The surface covered by the binder consisted mainly of β-strands, bordered by loops and the edges of helices, and it mixed small hydrophobic side chains with histidines and charged groups. It belonged to a bacterial HTH arsR-type domain-containing protein, and the binder was a nanobody. All structures and binding effects here were predicted by computation, and none was measured.

Target sequence: MSNTPERELAGVFAALGDTTRLALITRLLAAGALTATALSEGQAITRQAIVKHLQVLVSARLVVHERHGKEVLYAVDPRRLEEARAFLTAIAEGWDKALGRLKSLVEAP

Starting nanobody: QLQLVESGGGLVQAGGSMRLSCAASRNIIVYSVGWHRQAPGKQRELVAKIFARSTSYADSVKGRFTISRDNTKNTVYLQMNSLKVEDTAVYYCAARRNEDDPYYWGQGTQVTVSS

Each mutant was built on the best design so far, called the reference, and compared with it. Changes were carried forward only where stated.

The first mutant, Phe51→Trp/Glu99→Ile, altered the binder's CDR2 and CDR3 loops. The starting design had no reliable placement on the target, so the old residues had no assignable partners. In this variant, predicted recognition was poorer than in the reference. Its placement was also uncertain, leaving no structural explanation.

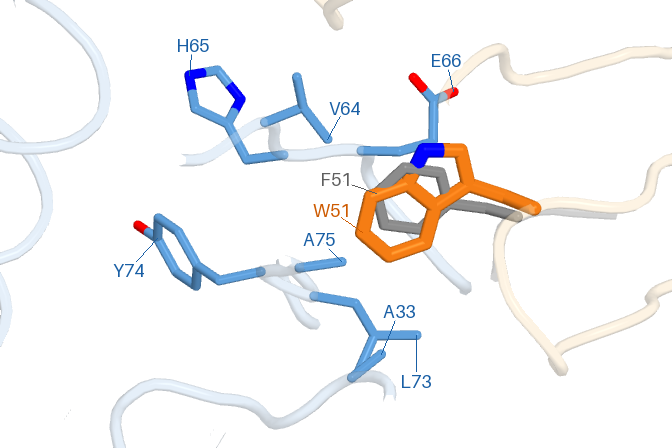
Phe51→Trp near target Val64, Glu66 and Leu73, with the old side chain gray, the new one orange and target residues blue. The close-ups each come from a single predicted structure, whose polar contacts are dashed; the text goes by what most predictions agree on, which may be fewer bonds.

Phe51→Thr put a small polar side chain in place of the CDR2 ring. Against the target, this form was predicted to perform worse than the reference. No dependable binding geometry emerged to show why.

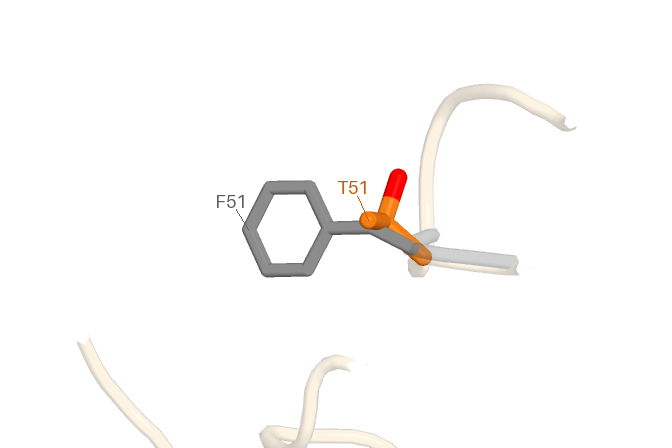
Phe51→Thr, with the old binder overlaid on the new pose and no target residue near enough to draw.

Asn27→Phe/Ser32→Arg/Glu99→Arg added a ring to CDR1 and positive charge to CDR1 and CDR3. Introduced together, these changes compromised the computed affinity. The binder's position remained unresolved, as did the cause.

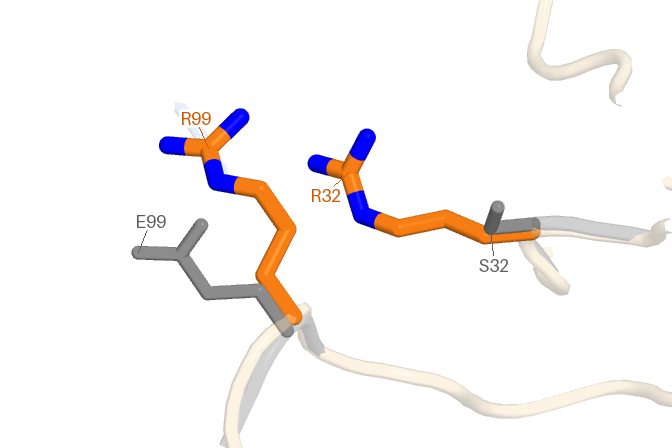
Glu99→Arg and Ser32→Arg, with the old binder overlaid on the new pose and no target residue within drawing range.

Phe51→Tyr/Arg97→Trp/Asn98→Asp gave the CDR2 ring a hydroxyl and made CDR3 more aromatic and acidic. Modelled recognition was poorer than in the reference, again without trustworthy contacts to interpret.

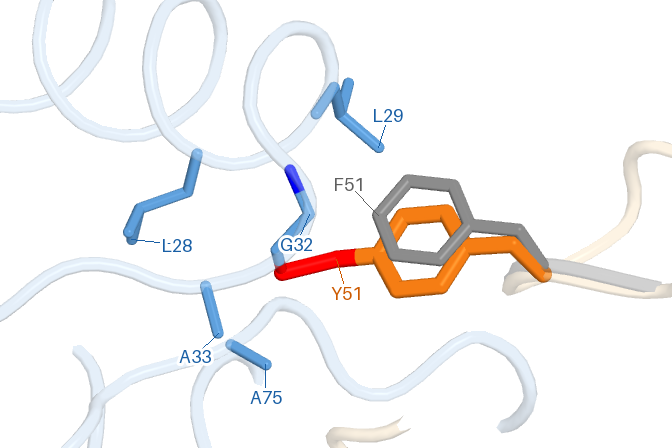
Phe51→Tyr near target Leu28, Leu29 and Ala33, with the old binder overlaid on the new pose.

Ser54→Tyr replaced a small CDR2 residue with a large aromatic one. This form was predicted to perform better and became the reference. The binder now had a well-defined position, with its Tyr54 against target Ala33, His68 and Leu73. The ring probably anchored it by covering a patch too broad for serine.

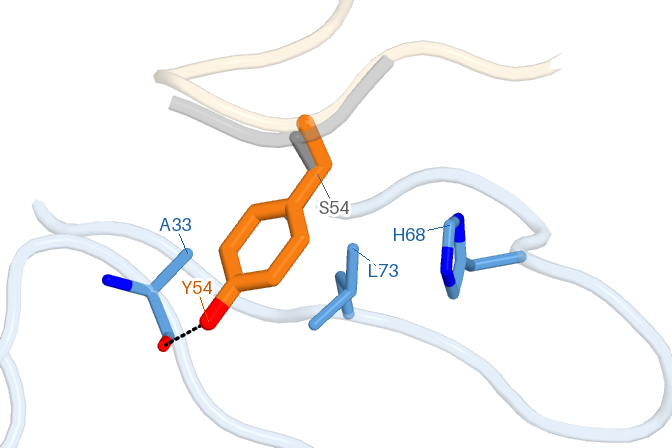
Ser54→Tyr beside target Ala33, His68 and Leu73.

Next came Phe51→His/Asn98→Ser/Glu99→Leu. Binder Phe51 had rested on target Val64, His65, Glu66, Leu73 and Ala75. Binder Asn98 and Glu99 had hydrogen-bonded to the backbone of target His65, and Glu99 had formed a salt bridge with target Arg67. Predicted affinity was severely compromised. The binder could no longer be placed reliably, though no single change could be blamed.

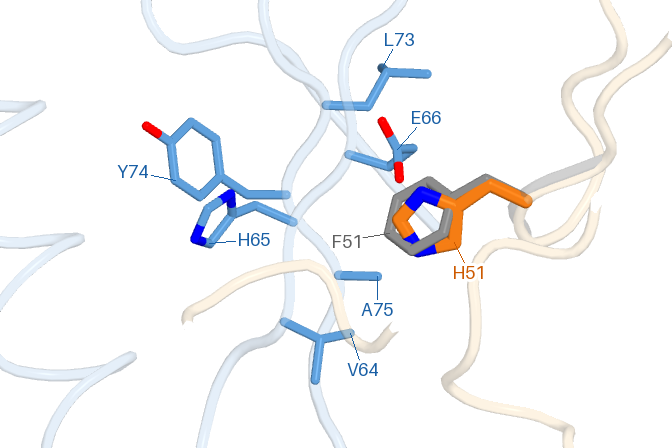
Phe51→His overlaid on the earlier pose, near target Val64, Leu73 and Ala75.

Phe51→Trp alone enlarged the ring lying across those target strands. Predicted recognition was far poorer than in the reference, and the placement became uncertain. Perhaps this version of the interface could not accommodate the larger indole.

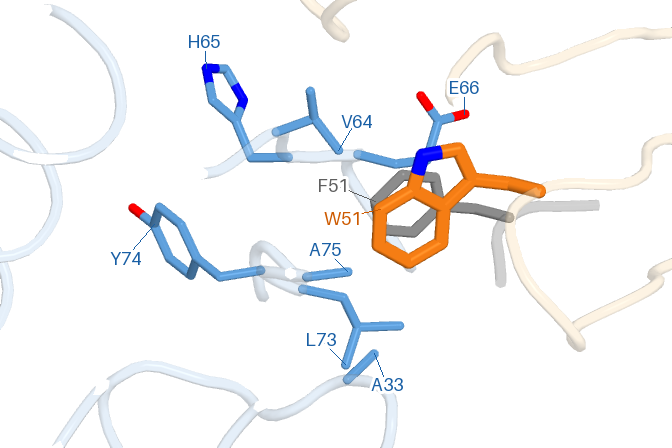
Phe51→Trp among target Ala33, Val64, Leu73 and Tyr74.

Arg53→Thr/Glu99→Met removed two charged side chains, the first hydrogen-bonded to the backbone of target Ala31 and the second paired with target Arg67. This form was predicted to perform far better, and both changes were kept. Binder Thr53 made no lasting contact. Met99 preserved the backbone pairing with target His65, added another hydrogen bond to it, and lay against target His65, Glu66 and Val72. A flexible nonpolar chain may have suited this strand surface, although removing the arginine could also have helped.

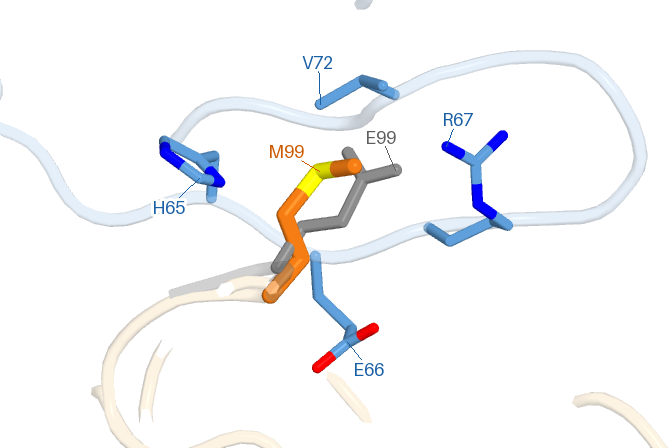
Glu99→Met beside target His65, Glu66, Arg67 and Val72.

Ser32→Asn/Ala52→Thr/Met99→Gln changed that methionine, a serine hydrogen-bonded to target Glu66, and an alanine that grazed target Gly32 and Ala33. Computed affinity fell sharply, and no clear binding geometry survived. Crowding near the glutamate or loss of nonpolar contact might have been responsible.

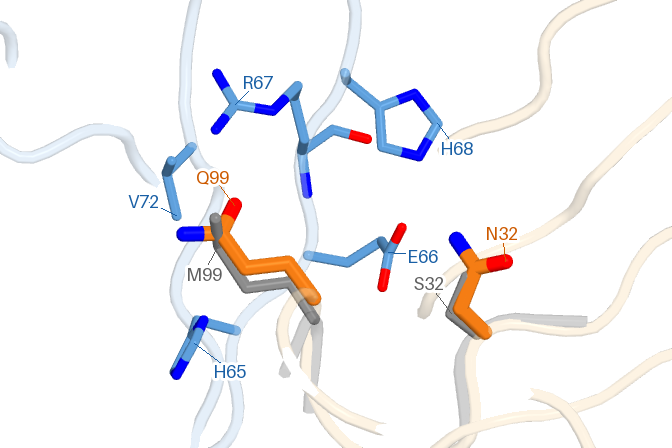
Met99→Gln and Ser32→Asn near target His65, Glu66 and Val72.

In Ser56→Asp/Arg97→Tyr/Asn98→Asp, the old serine had only brushed target His68, the arginine had touched target Val64 and paired with Asp77, and the asparagine had bonded to the backbone of target His65. Predicted recognition improved, and this mutant became the reference. Binder Asp56 hydrogen-bonded to target His68, and binder Asp98 to both backbone and side chain of His65. Binder Tyr97 lay against target Val64 and Asp77, hydrogen-bonding to Asp77 and the Arg61 backbone. Carboxylates make good partners for histidine, and the new bonds together plausibly outweighed the loss of the salt bridge and of Met99's extra bond to the target.

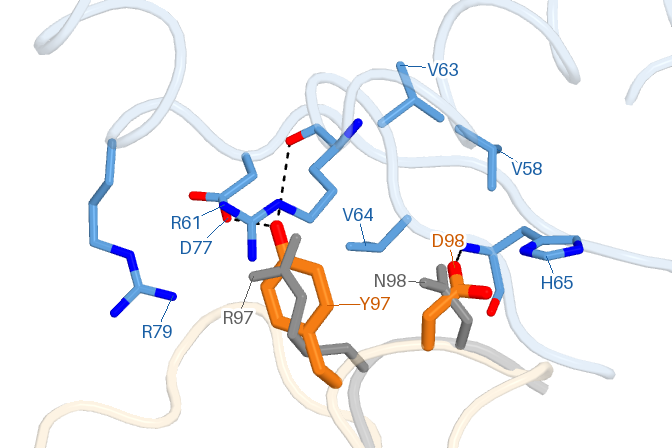
Arg97→Tyr and Asn98→Asp near target Arg61, Val64, His65 and Asp77.

Val30→Phe/Thr55→Tyr/Asp98→Tyr replaced residues that had respectively touched target Asp77, skimmed His68 and bonded to His65. This form was expected to perform far worse than the reference. Binder Phe30 met target Pro78 and Arg79, while binder Tyr55 stayed marginal. Tyr98 spread over target Val58, Arg61, Val64 and His65 without hydrogen bonds, and binder Tyr97 lost its bond to Arg61. Added bulk apparently could not replace the polar contacts.

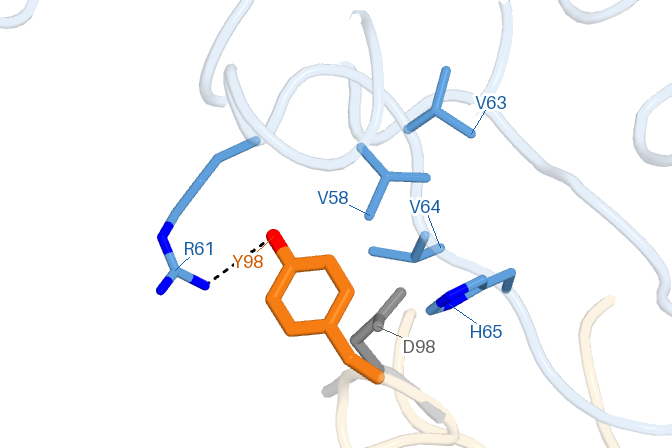
Asp98→Tyr beside target Val58, Arg61, Val64 and His65.

Phe51→Trp was then tried in the current reference, where the phenylalanine still covered the target strands around Val64 and Leu73. Predicted affinity was essentially conserved, and the reference stayed as it was. The tryptophan also reached target Ala33 and Tyr74, and binder Asp56 gained a bond to the backbone of target Gly69, with no net benefit. Given its earlier cost, tolerance of tryptophan seemed to depend on the surrounding interface.

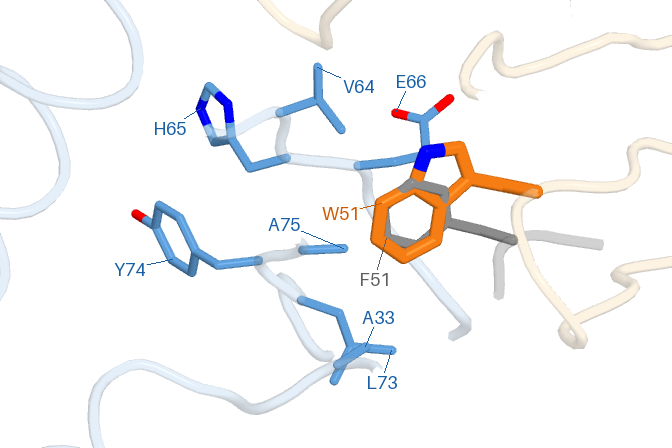
Phe51→Trp with target Ala33, Val64, Leu73 and Tyr74.

Lys49→Trp/Phe51→His changed the same ring along with a CDR2 lysine that had formed a salt bridge with target Glu66 and a hydrogen bond to the Arg67 backbone. Modelled recognition was far poorer, with no reliable placement. Losing a charge pair and a hydrophobic contact together was a likely cause.

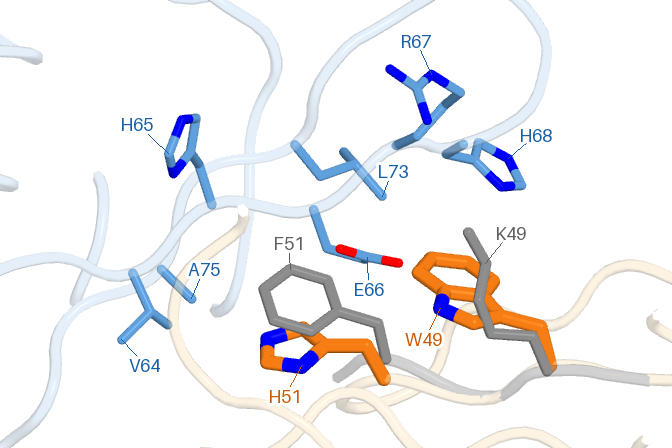
Phe51→His and Lys49→Trp overlaid on the earlier pose, near target Glu66, Arg67 and Leu73.

Lys49→Tyr/Thr55→Tyr replaced that lysine and the threonine at the fringe of target His68. This form was predicted to perform worse than the reference. Binder Tyr49 hydrogen-bonded to His68, but binder Asp56 lost its hold there, and Tyr55 hardly engaged the target. The mutant seemed to give up a salt bridge merely to exchange histidine partners.

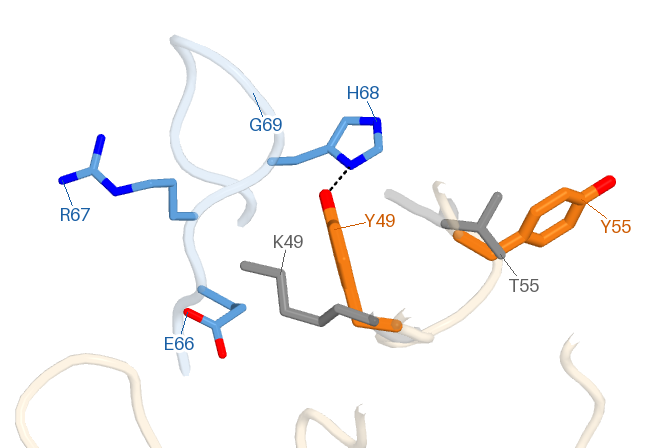
Lys49→Tyr and Thr55→Tyr near target Glu66, Arg67 and His68.

Ala52→Met/Tyr97→Ile/Met99→Asn altered an alanine near target Ala33, the tyrosine spanning target Arg61 and Asp77, and the methionine reaching target Val72. These changes lowered the computed affinity. Met52 gained contact with target Gly32, Ala33 and Ala75, but binder Ile97 made only glancing contacts. Binder Asn99 kept the backbone pairing and bonded to the target's Arg67 backbone while losing Val72. Binder Phe51 and Asp56 also let go of target His65 and His68, respectively, so scattered losses probably outweighed the gains.

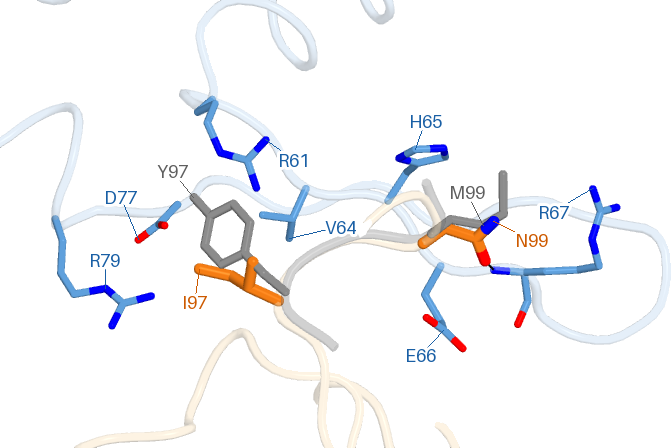
Met99→Asn and Tyr97→Ile near target Arg61, His65, Arg67 and Asp77.

Phe51→Leu exchanged the ring covering the target strands for a smaller, branched hydrophobic group. Predicted recognition was far poorer than in the reference. Leucine retained target Glu66 and Leu73 but missed Val64, His65 and Ala75, although binder Tyr54 gained a bond to the backbone of target Ala33. The site appeared to need the ring's breadth as well as its hydrophobicity.

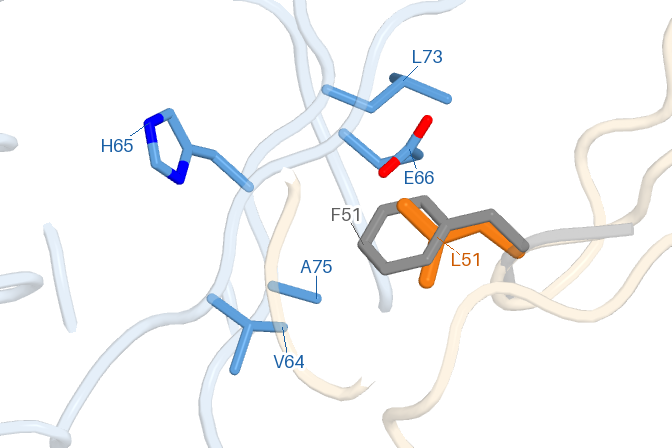
Phe51→Leu with target Val64, His65, Glu66, Leu73 and Ala75.

Phe51→Leu/Asp56→Asn/Tyr97→His combined that change with replacements of the partners of target His68 and Asp77. This form was predicted to perform far worse than the reference. Leu51 touched only target Glu66, Asn56 lost the bond to target His68, and His97 bonded to target Asp77 and Arg79 but not Arg61. The leucine alone might have explained much of the decline.

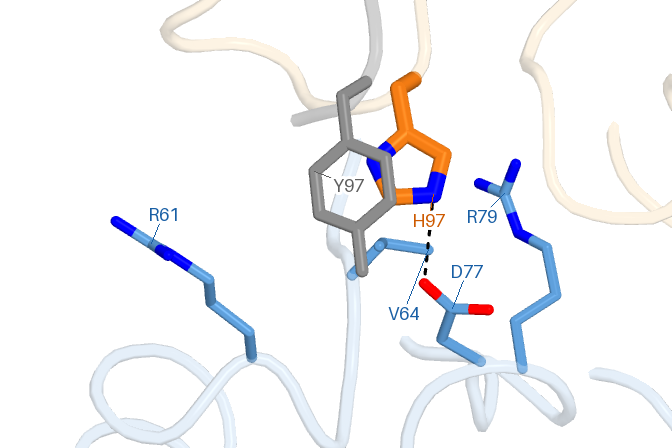
Tyr97→His beside target Arg61, Val64, Asp77 and Arg79.

Val30→Tyr/Met99→Asp replaced the valine against target Asp77 and the methionine along target His65, Glu66, Arg67 and Val72. Expected affinity dropped steeply, and the binder's position became uncertain. A short acidic side chain near Glu66 may have been unfavorable, as may the bulk at binder position 30.

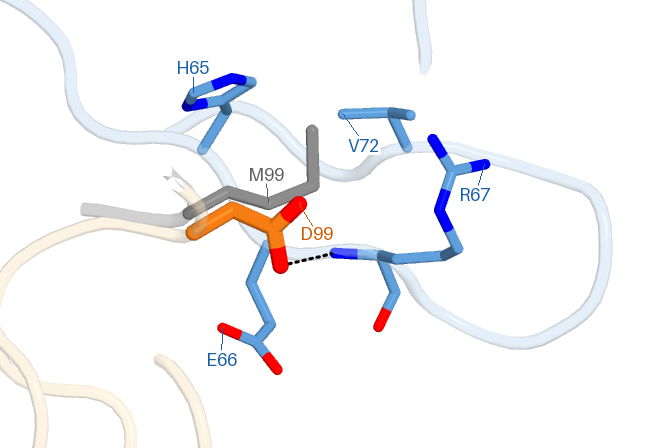
Met99→Asp near target His65, Glu66, Arg67 and Val72.

Tyr97→Ser kept a hydroxyl but removed the ring that had rested on target Val64 and Asp77. In this variant, predicted recognition was poorer than in the reference. Serine scarcely reached target Arg61 and Val64 and made neither of the tyrosine's hydrogen bonds, suggesting that the ring supplied both contact surface and reach.

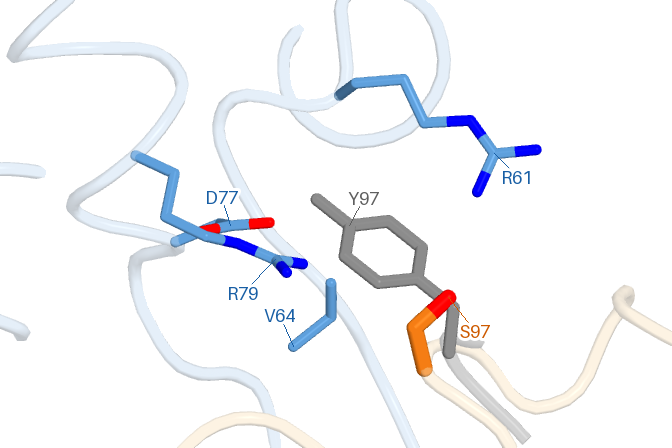
Tyr97→Ser with target Arg61, Val64, Asp77 and Arg79.

The best design overall carried Arg53→Thr/Ser54→Tyr/Ser56→Asp/Arg97→Tyr/Asn98→Asp/Glu99→Met. It was predicted to bind far better than the start, through a confidently modelled interface.

Final nanobody: QLQLVESGGGLVQAGGSMRLSCAASRNIIVYSVGWHRQAPGKQRELVAKIFATYTDYADSVKGRFTISRDNTKNTVYLQMNSLKVEDTAVYYCAARYDMDDPYYWGQGTQVTVSS

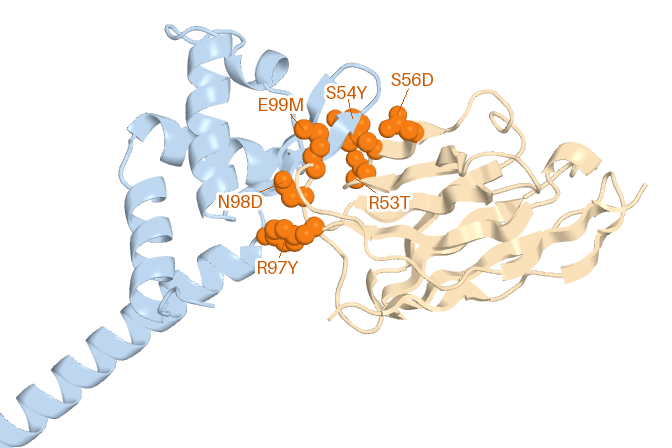
The final complex, with the target pale blue, the binder pale orange and side chains differing from the start as orange spheres.

The predictions favored a binder that covered the target's strands with aromatic rings: Phe51 across target Val64 and Leu73, Tyr54 against target Ala33 and His68, and Tyr97 between target Arg61 and Asp77. Binder Ser32, Lys49 and Arg96 met target Glu66 with a hydrogen bond and positive charges. Aspartates at binder positions 56 and 98 partnered the target's histidines, and methionine at 99 combined backbone pairing with nonpolar contact, though these were favored only within groups of changes.

The predictions argued against shrinking binder residues 51 or 97, and tryptophan at 51 was neutral at best. With less certainty about individual causes, they also disfavored combinations that removed the binder's Lys49, put a bulky ring at position 30, or made position 99 polar again.